Student: The target is a pathogenicity island protein from Staphylococcaceae, possibly just one domain of it.

Target sequence: MKLIRAEHTFTYKSDGKLSEYQLLRDFSPVTIRLNLAYMTMQINEMYHLSVSRTTCSDVLGVITIGTPVETLACWIIEQKQALDRYKKKSNRNMHILKTCLYKYSKDEQREVKRYLSSNGRYGNSKVIERLKYDLYQVINNARIERNKARESEHLINIYKHTQQVKQALHTQREVLSV

Starting minibinder: MSRRERRRRRYEEELAVLRAELAYYAERIRELKKSGDNPDLYRFYQIQYRRLRAFYRRIAARLR

Backbone model:
């Protein structure tokens, strides 16, 4: 329990399984489709606000206070970037789910799909509990492998920096001896 | 059946599906509020309910 002593170990005090919240949030195709559609709708509404504001101000001759065009454009760009990040995350999560389900029987796969497609309404059984553990294991193993790779890259960078410093000091020493 | 009638029928079928999902979310929200023991799941269903209701209203407006 190396994180209990130094960091936010409460993040790692799970039962070794996903919560129902995490399962539905990250792996329900109904949830993902709704969120994608909702984010798209928000972006489209922002475009409508920009057009309407400009036209009304010119016709009435009355100063109307509204969101500046530059601010709205930045907001739209940020929301499009958030949508893209969510798409990529969701595609990765669906791949993880598919990988876990590959080893399940055909009937088990059907029950999982029924549960997730109904956002938890149907199919609450032993298969779903097994899935919570299996998904947690895959996600946790992927996190461990990324941390190992990051630490290895960090150690290589430290070594390279140390060699550059040694070479610089050697060059400086030779210049002074002449 | 005309193209307009097929489109209207699809919207009505979609609204029926959305209505059933909204009823489910409302039921889960009431249960989770009463129990109070799963605040993350409670908030999850509240957010999903609000988002789904926005689409329901949008589709329903097209049929008026």
């Amino acid at each position: 329990m190396k994180l209990i002593r130094a960091e936010h170990t409460f993040t790692y005090k799970s039962d070794g399984k996903l919560s129902e919240y995490q399962l539905l949030r990250d792996f329900s195709p109904v949830t993902i489709r709704l969120n994608l559609a909702y984010m798209t709708m928000q972006i489209n509404e922002m475009y409508h606000l920009s057009v309407s504001r400009t036209t009304c101000s010119d016709v009435l001759g009355v100063i109307t206070i509204g969101t500046p065009v530059e601010t709205l454009a930045c907001w739209i760009i940020e929301q499009k970037q958030a949508l893209d990040r969510y798409k990529k995350k969701s595609n990765r999560n669906m791949h993880i789910l598919k990988t876990c389900l590959y080893k399940y029987s055909k009937d088990e796969q059907r029950e999982v799909k029924r549960y997730l497609s109904s956002n938890g309404r149907y199919g609450n059984s032993k298969v779903i509990e097994r899935l919570k553990y299996d998904l947690y294991q895959v996600i946790n193993n992927a996190r461990i492998e990324r941390n190992k790779a990051r630490e290895s890259e960090h150690l290589i960078n430290i070594y390279k920096h140390t060699q550059q410093v040694k070479q610089a000091l050697h060059t400086q020493r030779e210049v002074l001896s002449v | 059946m005309s193209r307009r009638e097929r489109r209207r029928r699809r919207y009505e079928e979609e609204l029926a599906v959305l209505r059933a999902e909204l009823a489910y979310y409302a039921e889960r929200i009431r249960e989770l509020k009463k129990s109070g023991d799963n605040p993350d799941l409670y908030r999850f269903y509240q957010i999903q309910y609000r988002r789904l209701r926005a689409f329901y209203r949008r589709i329903a407006a097209r049929l008026r």

The structures and binding effects here are model predictions, so experiments might show something different.

Is the prediction a gain, a loss or no change from the binder mutation R7Q?

Tutor: No change to speak of. R7 sits in the binder's first helix and has no lasting contact with the target, and neither does glutamine. This charge seems to matter little, and the starting design remains the running best.

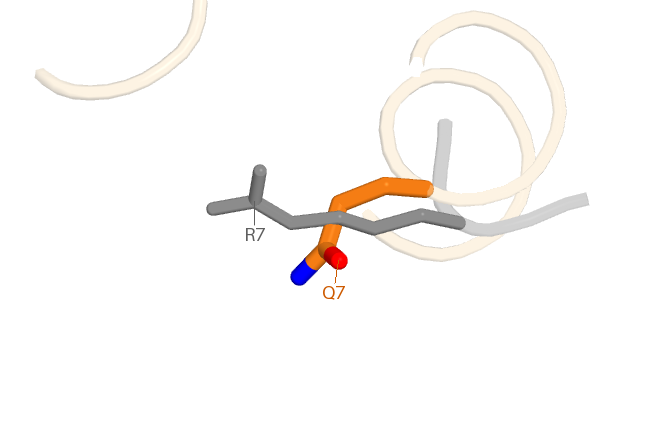
R7Q, with no target residue near enough to draw; close-ups show the old side chain in gray, the new one in orange and target residues in blue. Throughout, dashed lines are the polar contacts of just the one model drawn; the text follows the consensus of the predictions, so the two can differ.

Student: How does F44V affect the predicted favourability of binding?

Tutor: It goes down sharply. F44, in the binder's second helix, nestles against the target's Y21, L24, R25 and T31. With valine, the binder cannot be placed on the target with confidence. A small branched side chain probably cannot fill the space that the phenyl ring occupies.

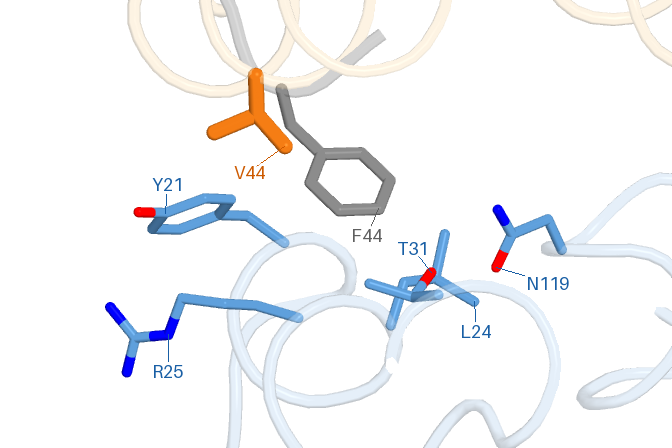
F44V laid onto the earlier design's pose, with target Y21, L24, R25, T31 and N119.

Student: What is the expected affinity change for the R51V variant?

Tutor: A decrease. R51, also in the second helix, lies against the target's L34 and Y38 and hydrogen-bonds to its N35. Valine still touches L34 and Y38, but the bond is gone. That need not be the cause, since a side chain this short may simply cover the patch less well.

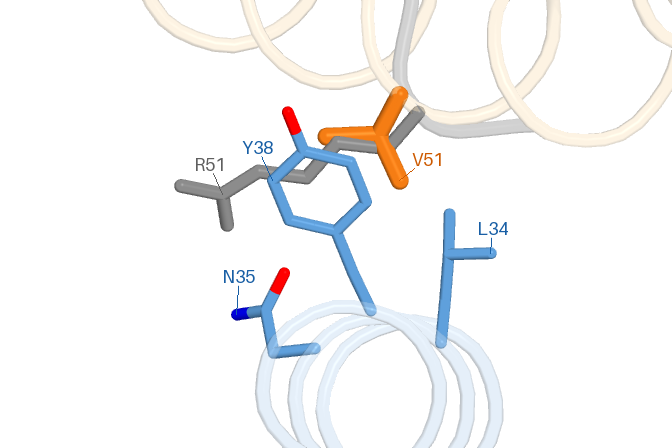
R51V beside target L34, N35 and Y38.

Student: Do the predictions give a gain, a loss or no change for F44D?

Tutor: A loss. Of the ring's former partners, aspartate keeps only target Y21, and the binder shifts. Binder E14 picks up a salt bridge to target R33, while binder V17 and L18 meet target L34. Meanwhile binder Y25, D40 and L41 lose their respective contacts with target N119, Y21 and E20. As with valine, the likely trouble is that the original arrangement needs a large nonpolar side chain here.

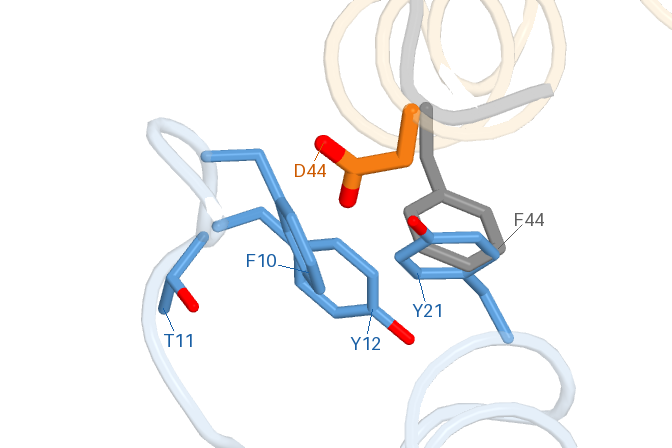
F44D with the old binder laid onto the new pose, showing target F10, T11, Y12 and Y21.

Student: What happens to the modelled favourability of binding with R28Y?

Tutor: It drops steeply. R28, on the binder's first helix, forms a salt bridge with the target's E20, and the tyrosine variant has no reliable bound arrangement. Tyrosine cannot supply the positive charge, and its stiff ring may fit poorly where a flexible chain reached the acid.

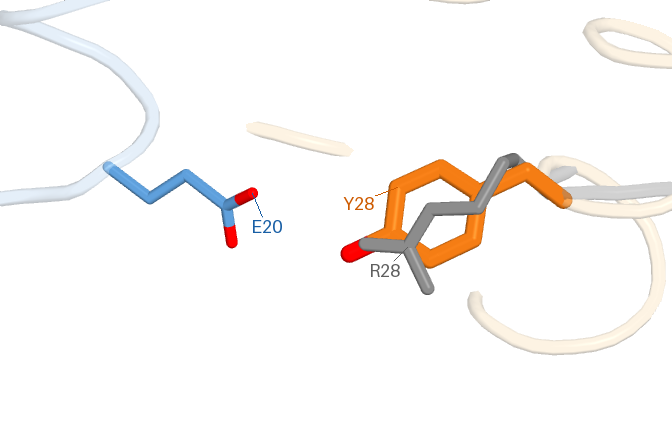
R28Y laid onto the earlier design's pose, with target E20.

Student: What affinity change should we expect from Y25T?

Tutor: None to speak of. Binder Y25, in the first helix, hydrogen-bonds to N119 in a target loop. Threonine makes no steady contact, but binder Q48 gains a hydrogen bond to target T31. Either that compensates, or the tyrosine's bond contributes little. We keep the starting design.

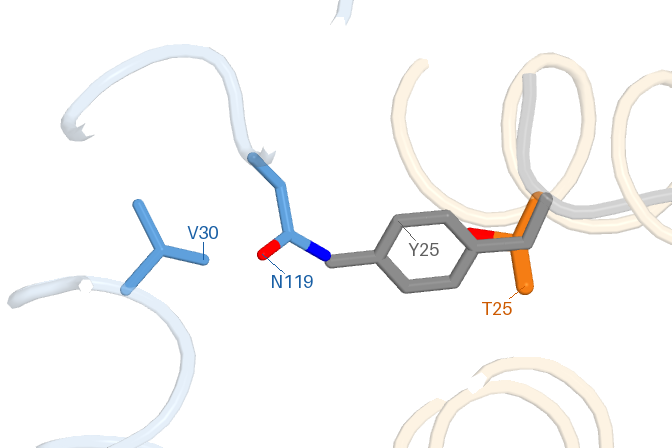
Y25T near target V30 and N119.

Student: Is D40E a predicted gain, loss or no change?

Tutor: Essentially no change. D40, early in the binder's second helix, rests against the target's Y21, and glutamate does the same. The extra methylene preserves both the charge and the contact, apparently adding nothing useful.

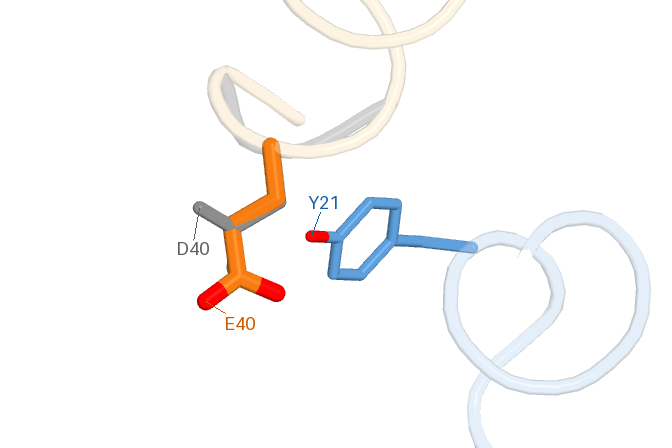
D40E next to target Y21.

Student: How does the computed favourability of binding respond to F55Y?

Tutor: It is about the same. F55, further along the second helix, covers a largely nonpolar patch formed by the target's L34, A37, Y38 and M41. Tyrosine keeps a steady contact only with A37. The contacts don't explain why giving up the others costs so little.

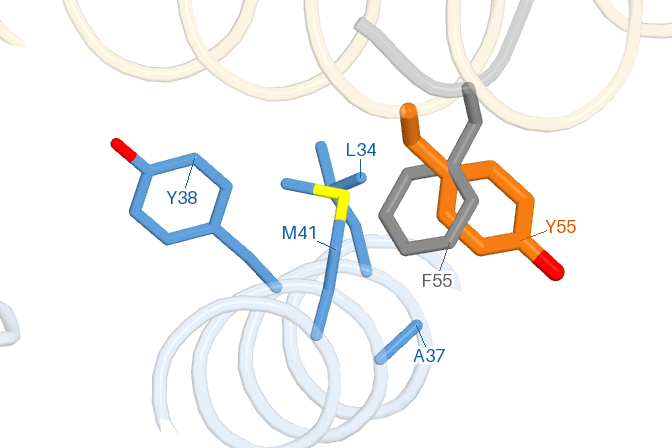
F55Y with target L34, A37, Y38 and M41.

Student: Which way is affinity expected to move with R28H?

Tutor: Down. The salt bridge to target E20 disappears, and histidine finds no stable partner. It is shorter than arginine and mostly uncharged at neutral pH. Together with the tyrosine result, this suggests that a long, positively charged side chain suits the position.

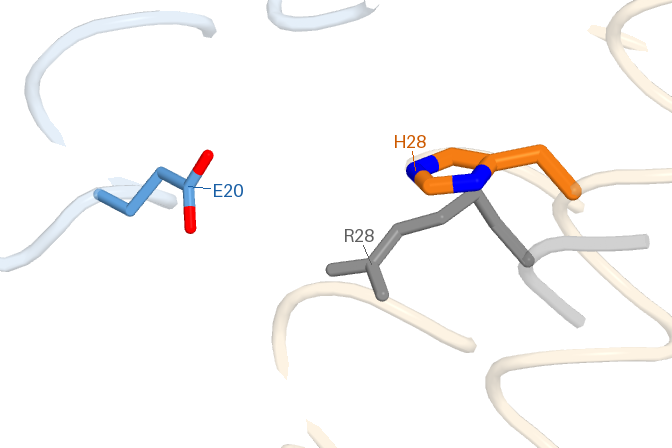
R28H and target E20.

Student: Gain, loss or no change in predicted binding from L41Y?

Tutor: A large loss. Binder L41, in the second helix, tucks against the target's E20 and Y21. With tyrosine there, no dependable complex emerges. The spot may be too tight for a longer, rigid ring, though without a trustworthy structure that remains an inference.

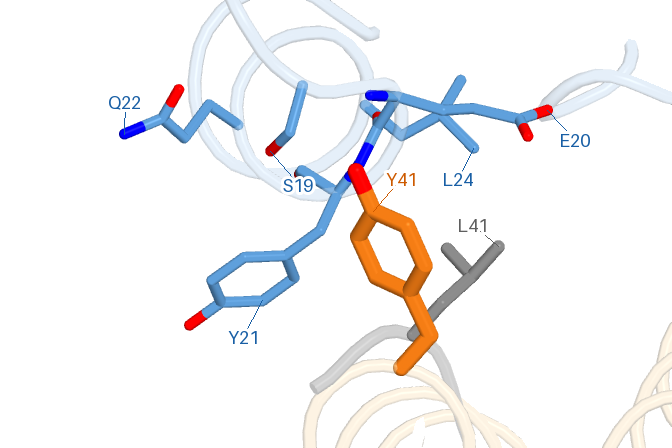
L41Y laid onto the earlier design's pose, with target S19, E20, Y21, Q22 and L24.

Student: How is the thermodynamic favourability of binding predicted to change with R51W?

Tutor: It falls a long way. Arginine's packing on target L34 and Y38 and its bond to N35 give way to an uncertain placement of the whole binder. Tryptophan offers plenty of nonpolar surface, but its wide, fused rings may be the wrong shape for this site.

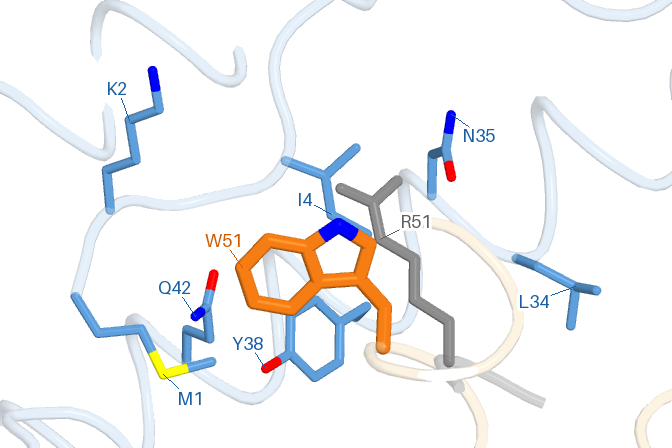
R51W with target residues including L34, N35, Y38 and Q42.

Student: What is the expected affinity change for R58M?

Tutor: Hardly any. R58, toward the end of the binder's second helix, leans on the target's M41, and methionine keeps that contact. Arginine's hydrocarbon stem can pack much as methionine does, so the charge appears dispensable in this design.

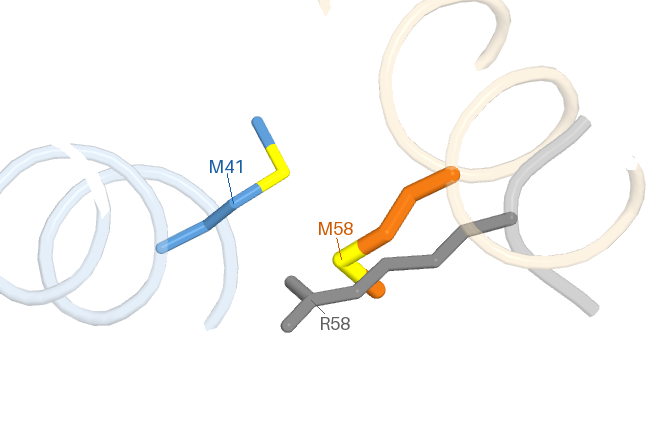
R58M against target M41.

Student: Does R51D come out as a predicted gain, loss or no change?

Tutor: A heavy loss. The binder no longer settles convincingly on the target. Aspartate is short and negative, so it probably cannot cover target L34 and Y38 as arginine does, and holding its carboxylate against them would be costly.

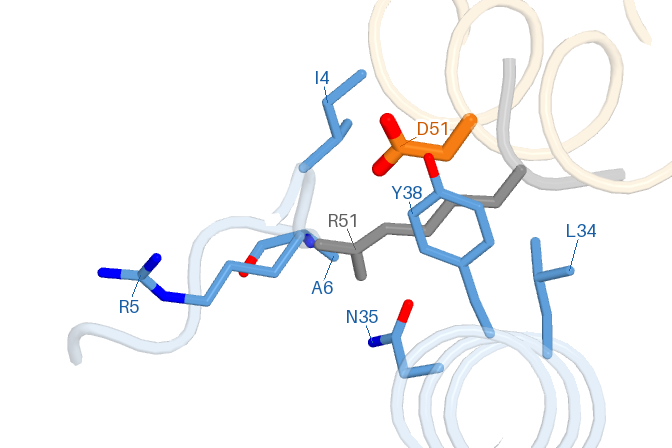
R51D with target residues including L34, N35 and Y38.

Student: And how does R51Q affect the modelled favourability of binding?

Tutor: It goes down. Yet glutamine retains the packing on target L34 and Y38 and even the hydrogen bond to N35, so the contacts alone don't account for the result. Its shorter side chain may bury less surface. Keeping the N35 bond is evidently not enough, and the starting design is still the running best.

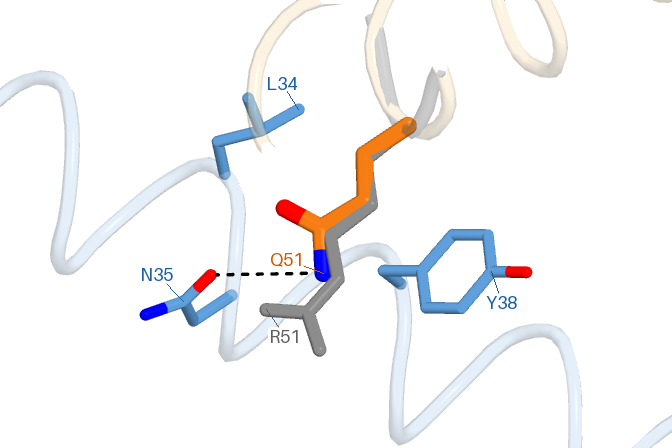
R51Q beside target L34, N35 and Y38.

Student: What does the prediction say about affinity for the F55L variant?

Tutor: An increase. Leucine touches the same target residues as phenylalanine: L34, A37, Y38 and M41. The gain therefore isn't explained by new partners. A smaller, branched aliphatic side chain may sit more comfortably on this patch than either aromatic ring. F55L is carried forward as the running best.

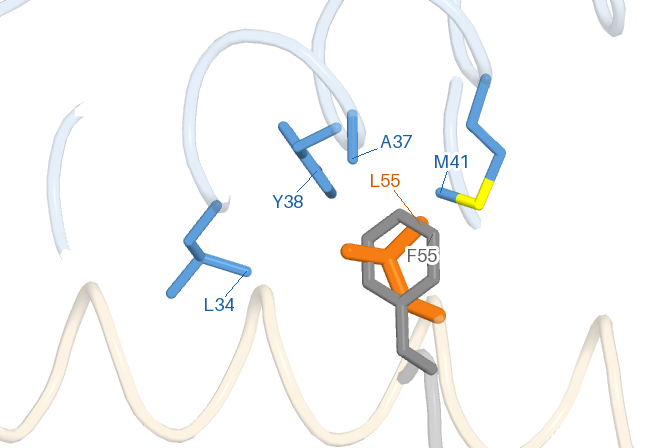
F55L with target L34, A37, Y38 and M41.

Student: On that background, is D40W a computed gain, loss or no change?

Tutor: No real change. Tryptophan keeps aspartate's contact with target Y21 and also reaches target Y12, without a clear benefit. Since aspartate, glutamate and tryptophan all serve, this position seems to be a tolerant rim of the interface. D40 stays.

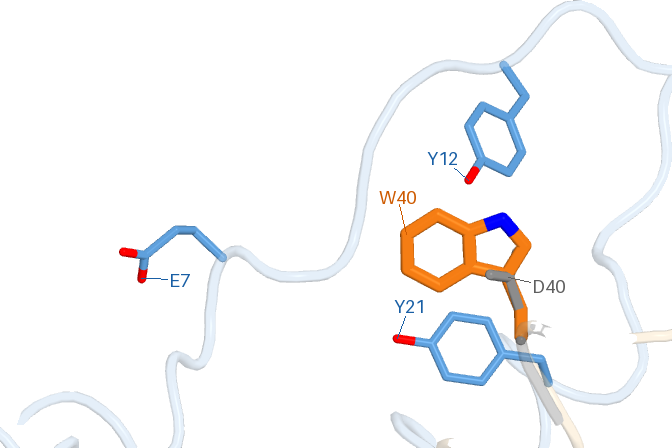
D40W near target E7, Y12 and Y21.

Student: What does Y25R do to the predicted favourability of binding?

Tutor: It goes up. The binder's new arginine packs against target N119 instead of hydrogen-bonding to it, and binder Q48 gains hydrogen bonds to target T31 and N119. Threonine at 25 also brought the T31 bond, with no gain, so the packing and Q48's link to N119 are likelier explanations. Y25R joins F55L in the running best.

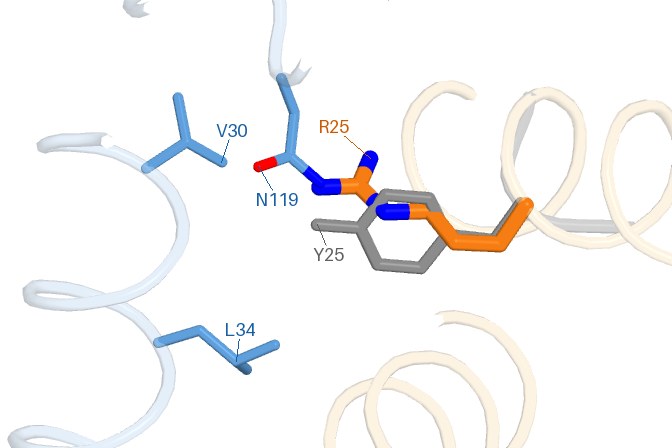
Y25R with target V30, L34 and N119.

Student: What affinity change is expected from adding R51Y?

Tutor: Little or none, compared with that double mutant. Tyrosine lies against target L34 and Y38 but gives up arginine's hydrogen bond to N35. So neither that bond nor the positive charge looks essential, at least on this background. A single long ring may cover the patch where valine, aspartate and glutamine fall short and tryptophan is too broad. R51 is retained.

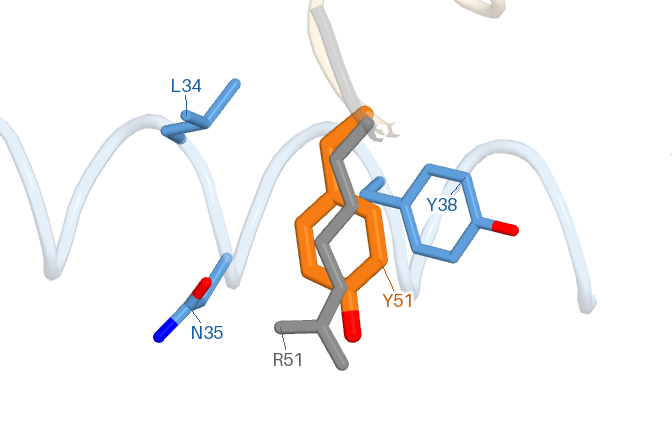
R51Y beside target L34, N35 and Y38.

Student: Which design is best overall?

Tutor: The one carrying Y25R and F55L. It is predicted to bind better than the starting design, and its interface is modelled with confidence.

Its sequence is: MSRRERRRRRYEEELAVLRAELAYRAERIRELKKSGDNPDLYRFYQIQYRRLRALYRRIAARLR

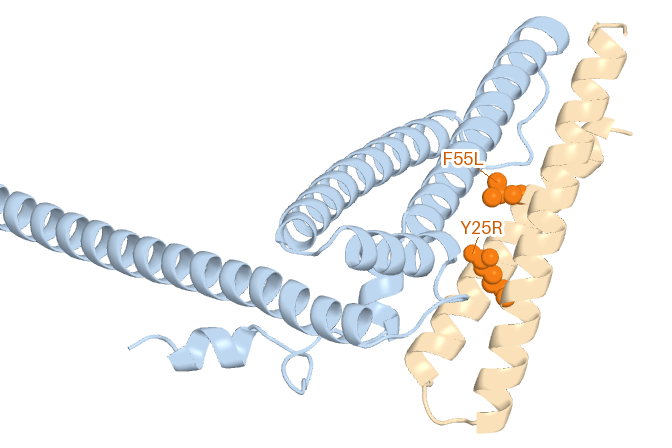
The whole final complex, with the target in pale blue, the binder in pale orange and the side chains that differ from the start as orange spheres.

Student: So what does this target want from a binder?

Tutor: The predictions favor a helix laid across its exposed nonpolar side chains, with closely matched shapes. On the binder, that means phenylalanine at 44 against target Y21, L24, R25 and T31, and leucine at 41 against target E20 and Y21. Binder position 51 suits arginine or tyrosine over target L34 and Y38. At binder 55, leucine does better than the rings tested, resting on target A37 and M41 in the final model.

Around the target's N119 loop, they favor arginine at binder 25, with binder Q48 bonding to target T31 and N119. Binder Y24 and Y45 hydrogen-bond to that loop's backbone, and binder L52 packs on target L34, though none of these is tested by mutation. Arginine is also preferred at binder 28, although its salt bridge to target E20 is not a steady feature of the final model.

Binder positions 7, 40 and 58 tolerate the changes tried, although R58 does pair with target E45 in the final model. The predictions argue against small side chains at binder 44, tyrosine at 41, tyrosine or histidine at 28, and valine, glutamine or especially aspartate and tryptophan at 51.